Minibinder design against a bacterial DUF1905 domain-containing protein

Target sequence: MKKYKVTGKIKRFPGKGGWFYVELNKKMSEVLRPLVKNRWPALLAASFTLNQTSWKSSIMPIKEGPLFIALPAKIRKCEQLEEGQKVNIEFLLSDNRIF

Starting binder sequence: GFYQFKFLDESEENPRIFMVKIDQKLKNGKEVPAKVLIIPEEDDSKKLATGTFSYDAKKKTFTLTLDSGEKLTFDEENIVGVLNKDPIEQ

In silico complex, binder last:
């Protein structure tokens, strides 16, 4: 299984209850986008690792923009993550691509 | 395929993403069947649901009514995910 590495700043969606996320860069987004296009649900199931914490989640598209990794609240609490912080995330795509 | 929407639910206490699949063309004001995946921000647990879905072009709002009875309204600004590019008919 191929291991992917992402470095990026933590962003927050504008508006109420805004989610925290990290974007994949343009090249990686375009490589992975065919795997989510025209699927239901349009998600890539993956196992993520940030520092000492691992979790299972999904990579999601934003309209025509880059793909993103959502950072669930419990992961942010565990790793004391804040908006604007630069992080390194590794992930492995799951064999079961249905969420 | 016709449409897959991702909406951000604006609830501060239990924020969720609603992924909505529509397998027919949308026409302004017409309710259509929808498949739904609900993803809470807290821990990425996922729940499948079904319901009905409509778009009001005048208000520029979407209405999702789940079979559970829960009803949600989204603005176009709540769209945070991939859309199929098929136009919504008048």
């Amino acid at each position: 299984m191929k291991k992917y590495k992402v470095t990026g700043k933590i962003k927050r969606f504008p508006g109420k209850g805004g989610w925290f996320y990290v974007e994949l860069n343009k090249k990686m987004s375009e490589v992975l986008r065919p795997l989510v296009k025209n699927r239901w649900p349009a998600l890539l199931a993956a196992s993520f690792t940030l520092n000492q914490t691992s979790w299972k989640s999904s990579i999601m598209p934003i309209k025509e923009g880059p793909l993103f990794i959502a950072l669930p609240a419990k992961i942010r609490k565990c790793e004391q993550l804040e908006e604007g912080q630069k992080v390194n995330i590794e992930f492995l795509l799951s064999d079961n691509r249905i969420f | 395929g016709f449409y897959q929407f991702k909406f951000l639910d604006e609830s501060e206490e239990n924020p969720r993403i609603f992924m909505v699949k529509i397998d027919q063309k949308l026409k302004n004001g017409k309710e259509v069947p929808a498949k739904v995946l609900i993803i809470p921000e807290e821990d990425d647990s996922k729940k499948l649901a079904t319901g009905t879905f409509s778009y009001d072009a005048k208000k520029k709002t979407f209405t999702l009514t789940l079979d559970s009875g829960e009803k949600l309204t989204f603005d176009e600004e709540n769209i945070v995910g991939v859309l199929n590019k098929d136009p919504i008919e008048q």

All structures and outcomes described here were computed, and none was measured.

Mutant 1. Pro15Tyr, Lys21Phe and Glu41Leu together ranked worse than the starting binder, which remained the working design. Originally, loop residue Pro15 grazed target Trp19, and Lys21 in strand 2 lay against target Trp40. Glu41, also in a loop, met the target through contact with Trp19, a backbone hydrogen bond with Ala73 and a salt bridge with Arg76. The mutant could not be placed reliably on the target, so its new contacts were unknown.

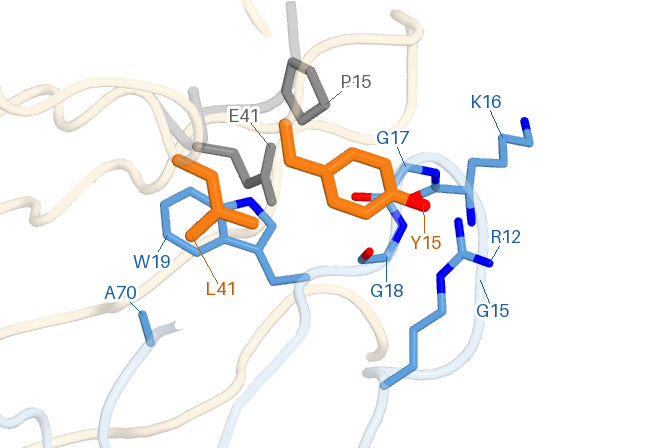
Glu41Leu and Pro15Tyr laid onto the earlier pose near target Lys16, Gly17 and Trp19, with old side chains gray, new ones orange and target residues blue. Only one of the repeated predictions is pictured each time, with dashes for its possible hydrogen bonds; the text goes by what most predictions agree on, which may be fewer bonds.

Mutant 2. With Lys21Val and Leu37Ile, the binder underperformed in silico, and the pair was dropped. Lys21 had rested on target Trp40, and Leu37 in strand 3 on target Trp40, Pro41 and Phe99. The modelled binding mode was again uncertain. Both replacements branch close to the backbone and may have fitted this hydrophobic patch less well, though their effects could not be separated.

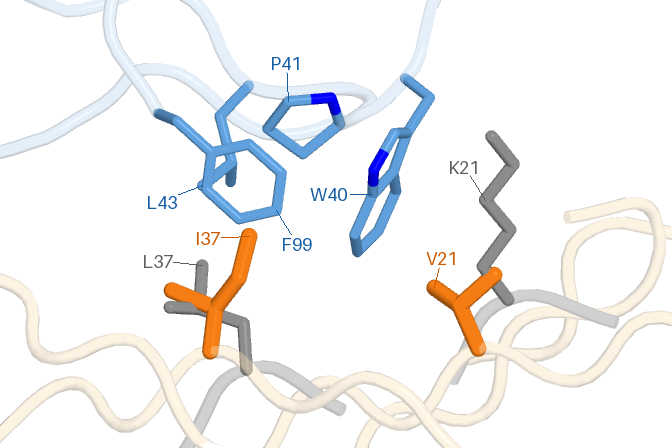
Leu37Ile and Lys21Val with target Trp40, Pro41, Leu43 and Phe99.

Mutant 3. Glu41Ala plus Lys85Arg left predicted affinity about the same and was not kept. Ala41 still touched target Trp19 but lost the links to Ala73 and Arg76. In another loop, Arg85 did not maintain the salt bridge from Lys85 to target Glu64. Neither salt bridge appeared essential, although a new contact between binder Phe2 and target Trp40 may have offset their loss.

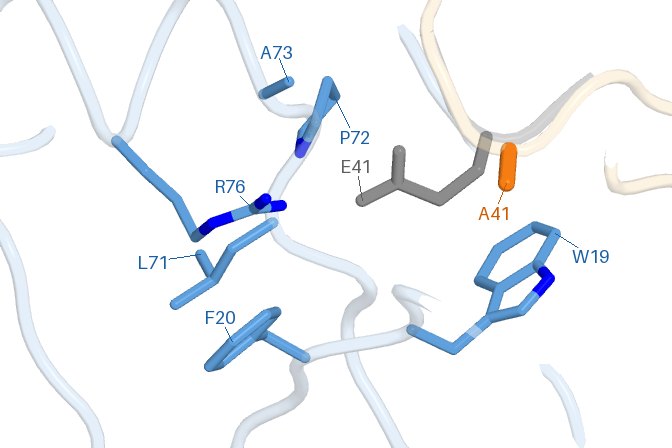
Glu41Ala with target Trp19, Pro72, Ala73 and Arg76.

Mutant 4. Glu42Met ranked about level with the working design, which stayed unchanged. The glutamate in this loop had formed a backbone hydrogen bond with target Lys74, whereas methionine leaned against target Pro72 and Lys74. Binder Ile17 gained contact with target Met60, and binder Lys35 left target Trp40. These gains and losses seemed to cancel.

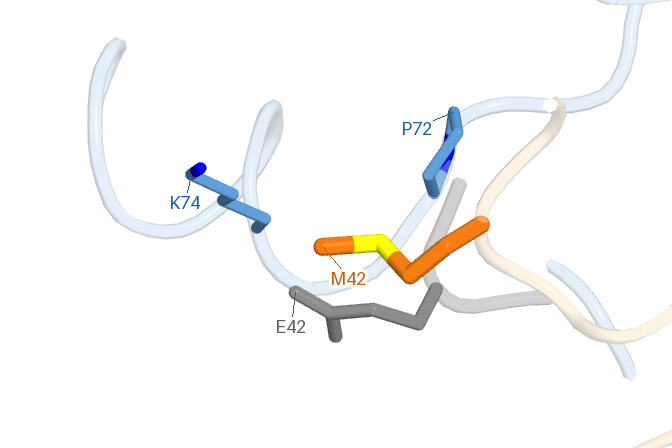
Glu42Met with target Pro72 and Lys74, the old binder laid onto the new pose.

Mutant 5. Lys35Thr was predicted to improve binding and entered the working design. In strand 3, lysine had lain against target Trp40, which the shorter threonine only brushed. Binder Phe2 now met target Arg39 and Trp40, and binder Ile17 met target Met60, while the backbone hydrogen bonds from binder residues 41 and 42 disappeared. Any benefit probably came from this wider adjustment rather than from the threonine's own contact.

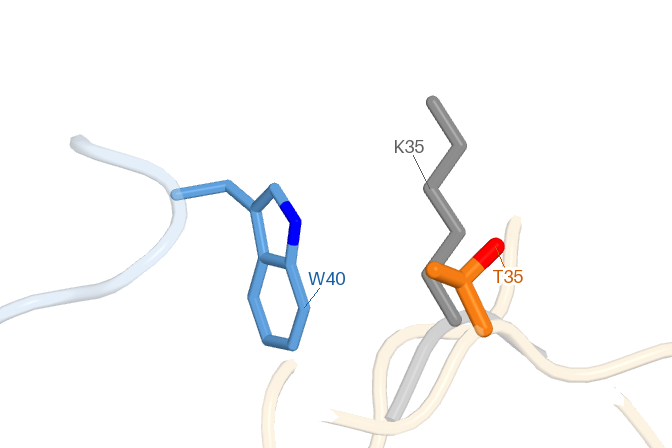
Lys35Thr beside target Trp40.

Mutant 6. Combining Leu8Ile with Glu41Gly lowered predicted affinity, and neither was retained. In strand 1, isoleucine kept the leucine's contacts with target Phe13 and Trp19. Glycine gave up the salt bridge to target Arg76 and scarcely reached Trp19 and Pro72. Since alanine had been tolerated in mutant 3, losing the Trp19 contact or loosening the loop may have mattered more than the charge, though Leu8Ile could also have contributed.

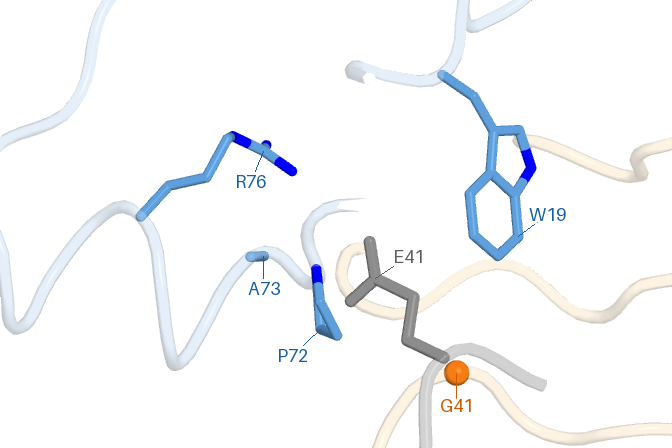
Glu41Gly with target Trp19, Pro72, Ala73 and Arg76.

Mutant 7. Pro40Gly outperformed the working design in silico and was adopted. This strand 3 position made only marginal contact with target Trp19 before and after. Its neighbours changed more: binder Ile39 settled against Trp19, and binder Glu41 and Glu42 formed backbone hydrogen bonds with target Ala73. Proline restricts the backbone and cannot donate a hydrogen bond, so removing it plausibly let this segment align with the target.

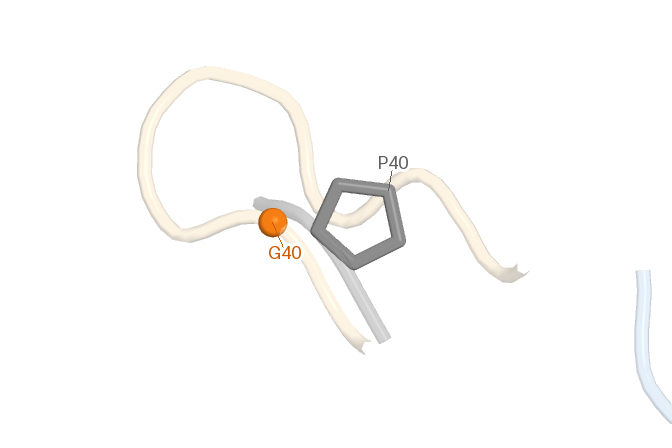
Pro40Gly, with no target residue close enough to be drawn.

Mutant 8. The substitutions Val20Ile and Asp44Glu ranked worse and were discarded. Position 20 in strand 2 stayed at the fringe of target Trp40. In strand 4, Asp44 had hydrogen-bonded to target Ser57, but the longer glutamate reached the backbone of target Lys56 instead. Binder Phe2, Glu12 and Thr35 also lost contacts. Aspartate's shorter reach may have suited this site, although it was not tested separately.

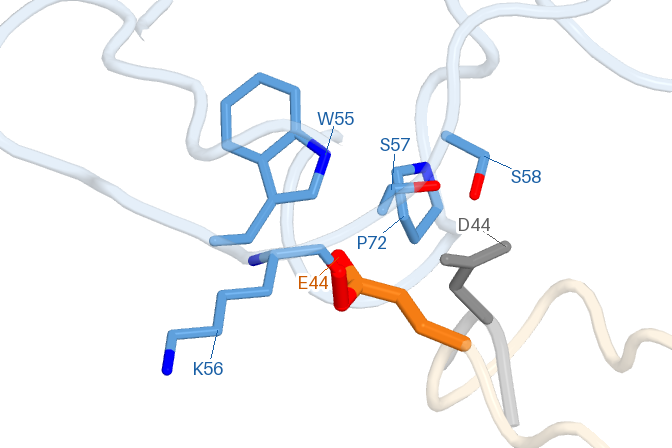
Asp44Glu with target Lys56, Ser57 and Ser58.

Mutant 9. Gln4Asp, Lys46Ala and Leu83Met were together predicted to impair binding severely and were rejected. Gln4 in strand 1 had hydrogen-bonded to the backbone of target Arg39 and Ala42. Aspartate bonded to Trp40 instead, and binder Phe2 lost its contacts with target Arg39 and Trp40. Ala46 in strand 4 and Met83 in strand 7 kept their respective target partners, Phe99 and Ala42. Gln4Asp was therefore the likeliest cause: aspartate is shorter and lacks the amide that can donate hydrogen bonds to backbone carbonyls.

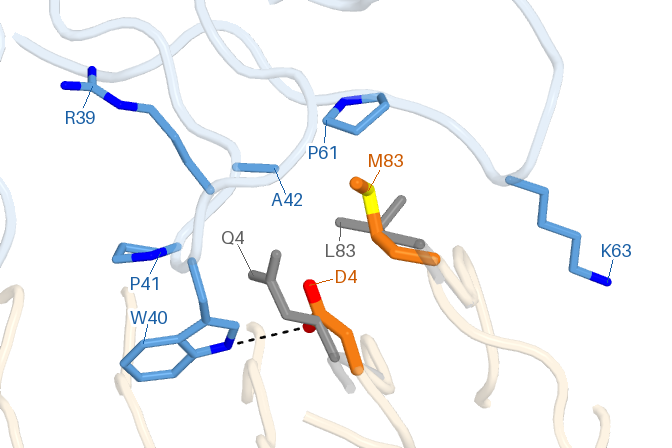
Gln4Asp and Leu83Met with target Arg39, Trp40, Pro41 and Ala42.

Mutant 10. Gly40Leu made essentially no difference to predicted affinity, and glycine stayed. Leucine likewise only skimmed target Trp19. That such different residues performed alike suggested that mutant 7 had benefited from losing proline, rather than from glycine's small size or unusual flexibility.

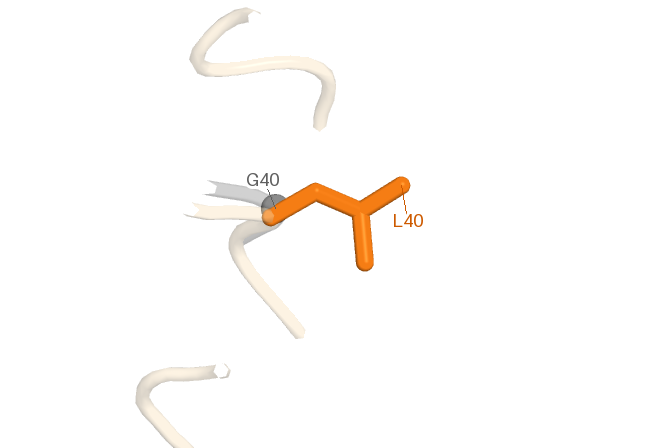
Gly40Leu, with no target residue near enough to be shown.

Mutant 11. A binder carrying Phe2Tyr and Glu41Ile underperformed in silico and was set aside. Near the N terminus, Phe2 had rested against target Arg39 and Trp40, but the more polar tyrosine found no lasting partner. Ile41 retained target Trp19 while losing the backbone bond with Ala73 and the salt bridge with Arg76. Both sites lost contacts, so either could have been responsible.

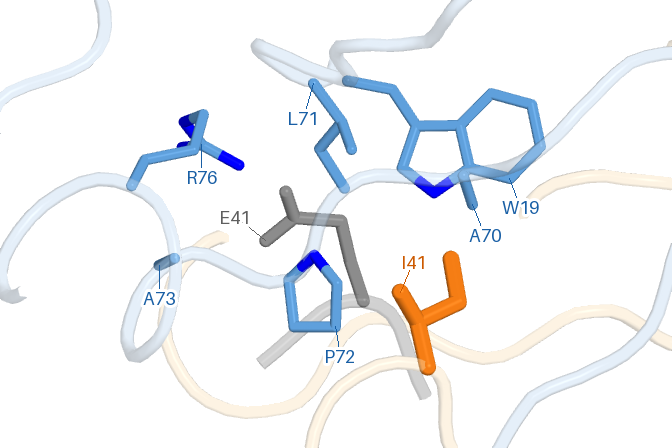
Glu41Ile with target Trp19, Pro72, Ala73 and Arg76.

Mutant 12. For Glu10Asp with Met19Phe, predicted affinity was lower, and the working design stood. Loop residue 10 moved from target Gly15 to Gly17 and Trp19. Met19 in strand 2 had nestled among target Trp40, Pro41, Ala42 and Leu43. Phenylalanine reached Met60 but lost Trp40 and Ala42, and binder Glu41 lost its backbone bond with target Ala73. A rigid ring may have followed this surface less well than flexible methionine, though Glu10Asp could have shared the cost.

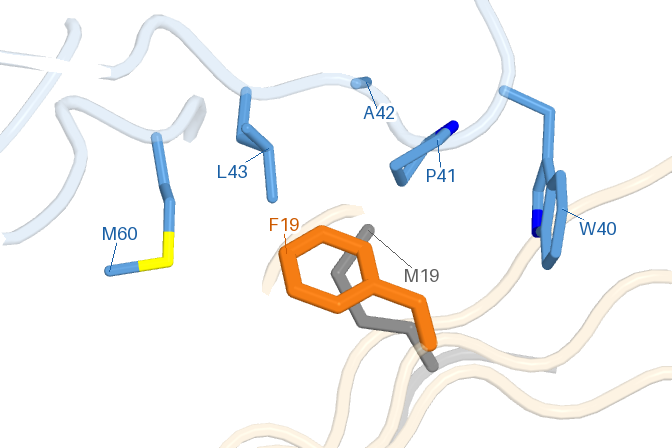
Met19Phe with target Trp40, Pro41, Ala42, Leu43 and Met60.

Mutant 13. Lys6Met and the reversion Thr35Lys ranked better, and both were carried forward. Lys6 in strand 1 had hydrogen-bonded to the backbone of target Pro61, whereas methionine lay against target Met60, Pro61 and Phe68. Position 35 touched target Trp40 with either residue. The likelier source of the gain was Met6, which brought an uncharged side chain to a hydrophobic patch.

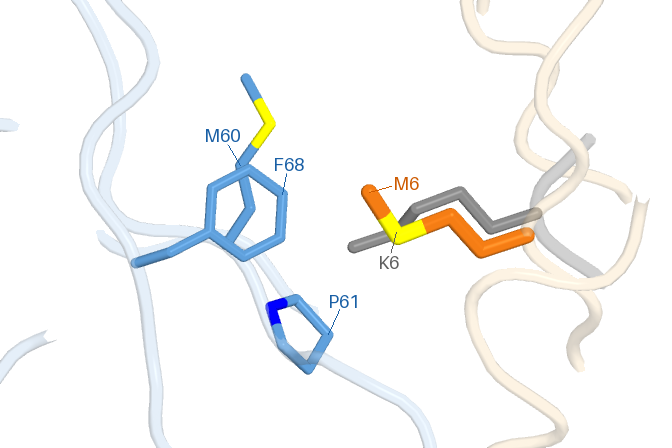
Lys6Met with target Met60, Pro61 and Phe68.

Mutant 14. Phe5Trp, Ser11Asn and Gly81Phe jointly raised predicted affinity, and all joined the working design. Position 5 in strand 1 had no persistent target contact with either residue, and loop position 11 remained on the edge of target Gly17. In strand 7, Gly81 had merely grazed target Lys63, but phenylalanine covered target Ala42 and Pro61, and neighbouring binder Val80 gained target Ile62. This added nonpolar contact was the most plausible explanation, although Gly81Phe was never tested alone.

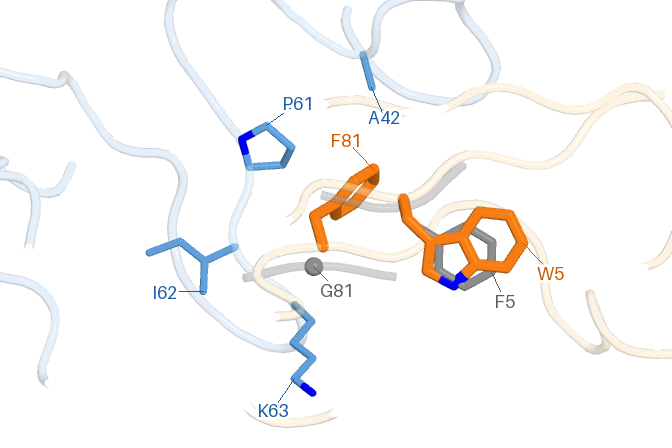
Gly81Phe and Phe5Trp, shown with target Ala42, Pro61, Ile62 and Lys63.

Mutant 15. Lys35Thr, Phe62Trp and Glu77Asp in combination were predicted to impair binding and were not taken up. Thr35 made fuller contact with target Trp40 than the lysine now did. Position 62 in strand 5 stayed off the interface, and loop residue Asp77 came just within reach of target Lys16. Binder Ile39 lost target Trp19, but other contacts were gained, so the interface did not clearly explain the result.

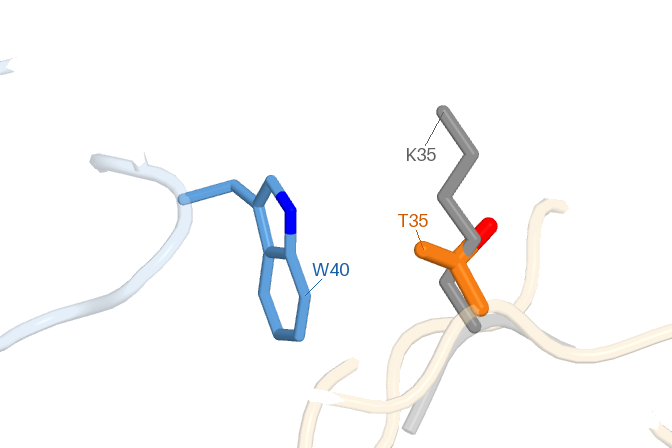
Lys35Thr next to target Trp40.

Mutant 16. Phe53Met performed about as well as the working design in silico, and phenylalanine was retained. Neither residue at this strand 4 position made sustained contact with the target, consistent with the neutral result.

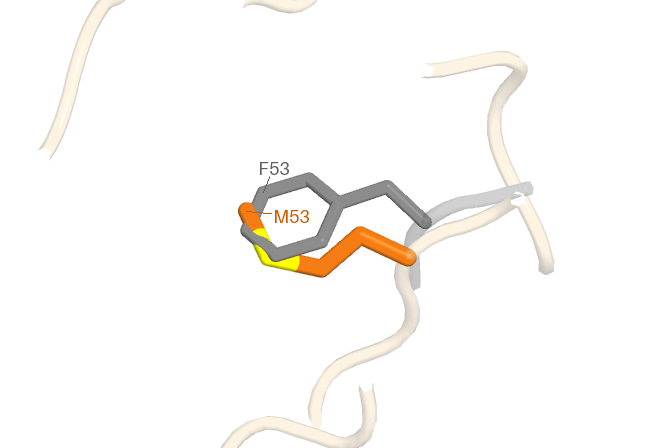
Phe53Met, with no target residue within drawing range.

Mutant 17. Asp23Glu with Lys35Thr ranked about the same and was not adopted. Loop position 23 stayed clear of the target, while Thr35 again sat more closely against target Trp40. The earlier advantage of threonine thus seemed to depend on the surrounding sequence, and the decline in mutant 15 more likely involved its other substitutions.

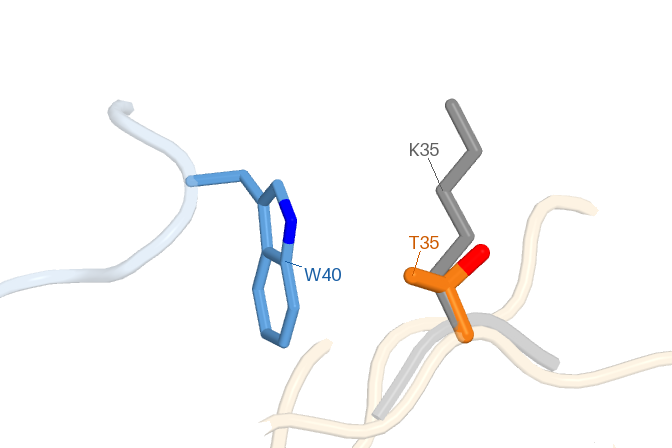
Lys35Thr alongside target Trp40.

The best design overall was mutant 14, which carried Phe5Trp, Lys6Met, Ser11Asn, Pro40Gly and Gly81Phe relative to the start. It ranked far better than the starting binder, and its interface was predicted with confidence.

Final binder sequence: GFYQWMFLDENEENPRIFMVKIDQKLKNGKEVPAKVLIIGEEDDSKKLATGTFSYDAKKKTFTLTLDSGEKLTFDEENIVFVLNKDPIEQ

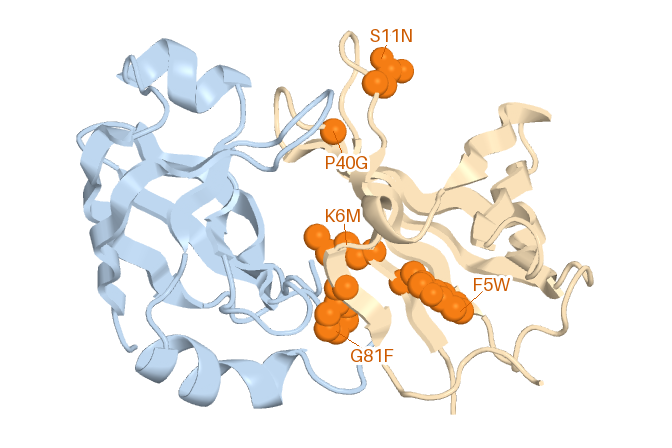
The whole final complex, with the target pale blue, the binder pale orange and side chains that differ from the start as orange spheres.

Overall, the predictions favored a binder whose strands covered the target's exposed hydrophobic residues. Binder Phe2, Gln4, Met19, Lys21 and Leu37 gathered around target Trp40, while binder Leu8, Ile17, Ile39 and Glu41 met target Trp19. The preferred designs kept flexible methionine at 19, phenylalanine at 2, and lysine and leucine at 21 and 37. They also added hydrophobic side chains near target Pro61, with methionine at binder position 6 and phenylalanine at 81.

Among polar contacts, the predictions favored glutamine at binder position 4, bonded to the backbone of target Arg39 and Ala42, and aspartate at 44, bonded to target Ser57. Glycine or leucine served at binder position 40, apparently letting the following loop pair with the backbone of target Ala73. Glutamate remained the choice at 41, although its salt bridge seemed dispensable. Position 35 accepted lysine or threonine.

The clearest residue to avoid was proline at binder position 40. With less certainty, because each was tested alongside other substitutions, the predictions also disfavored aspartate at 4, tyrosine at 2, phenylalanine at 19, valine or phenylalanine at 21, isoleucine at 37, glutamate at 44, and glycine or bulky aliphatic residues at 41.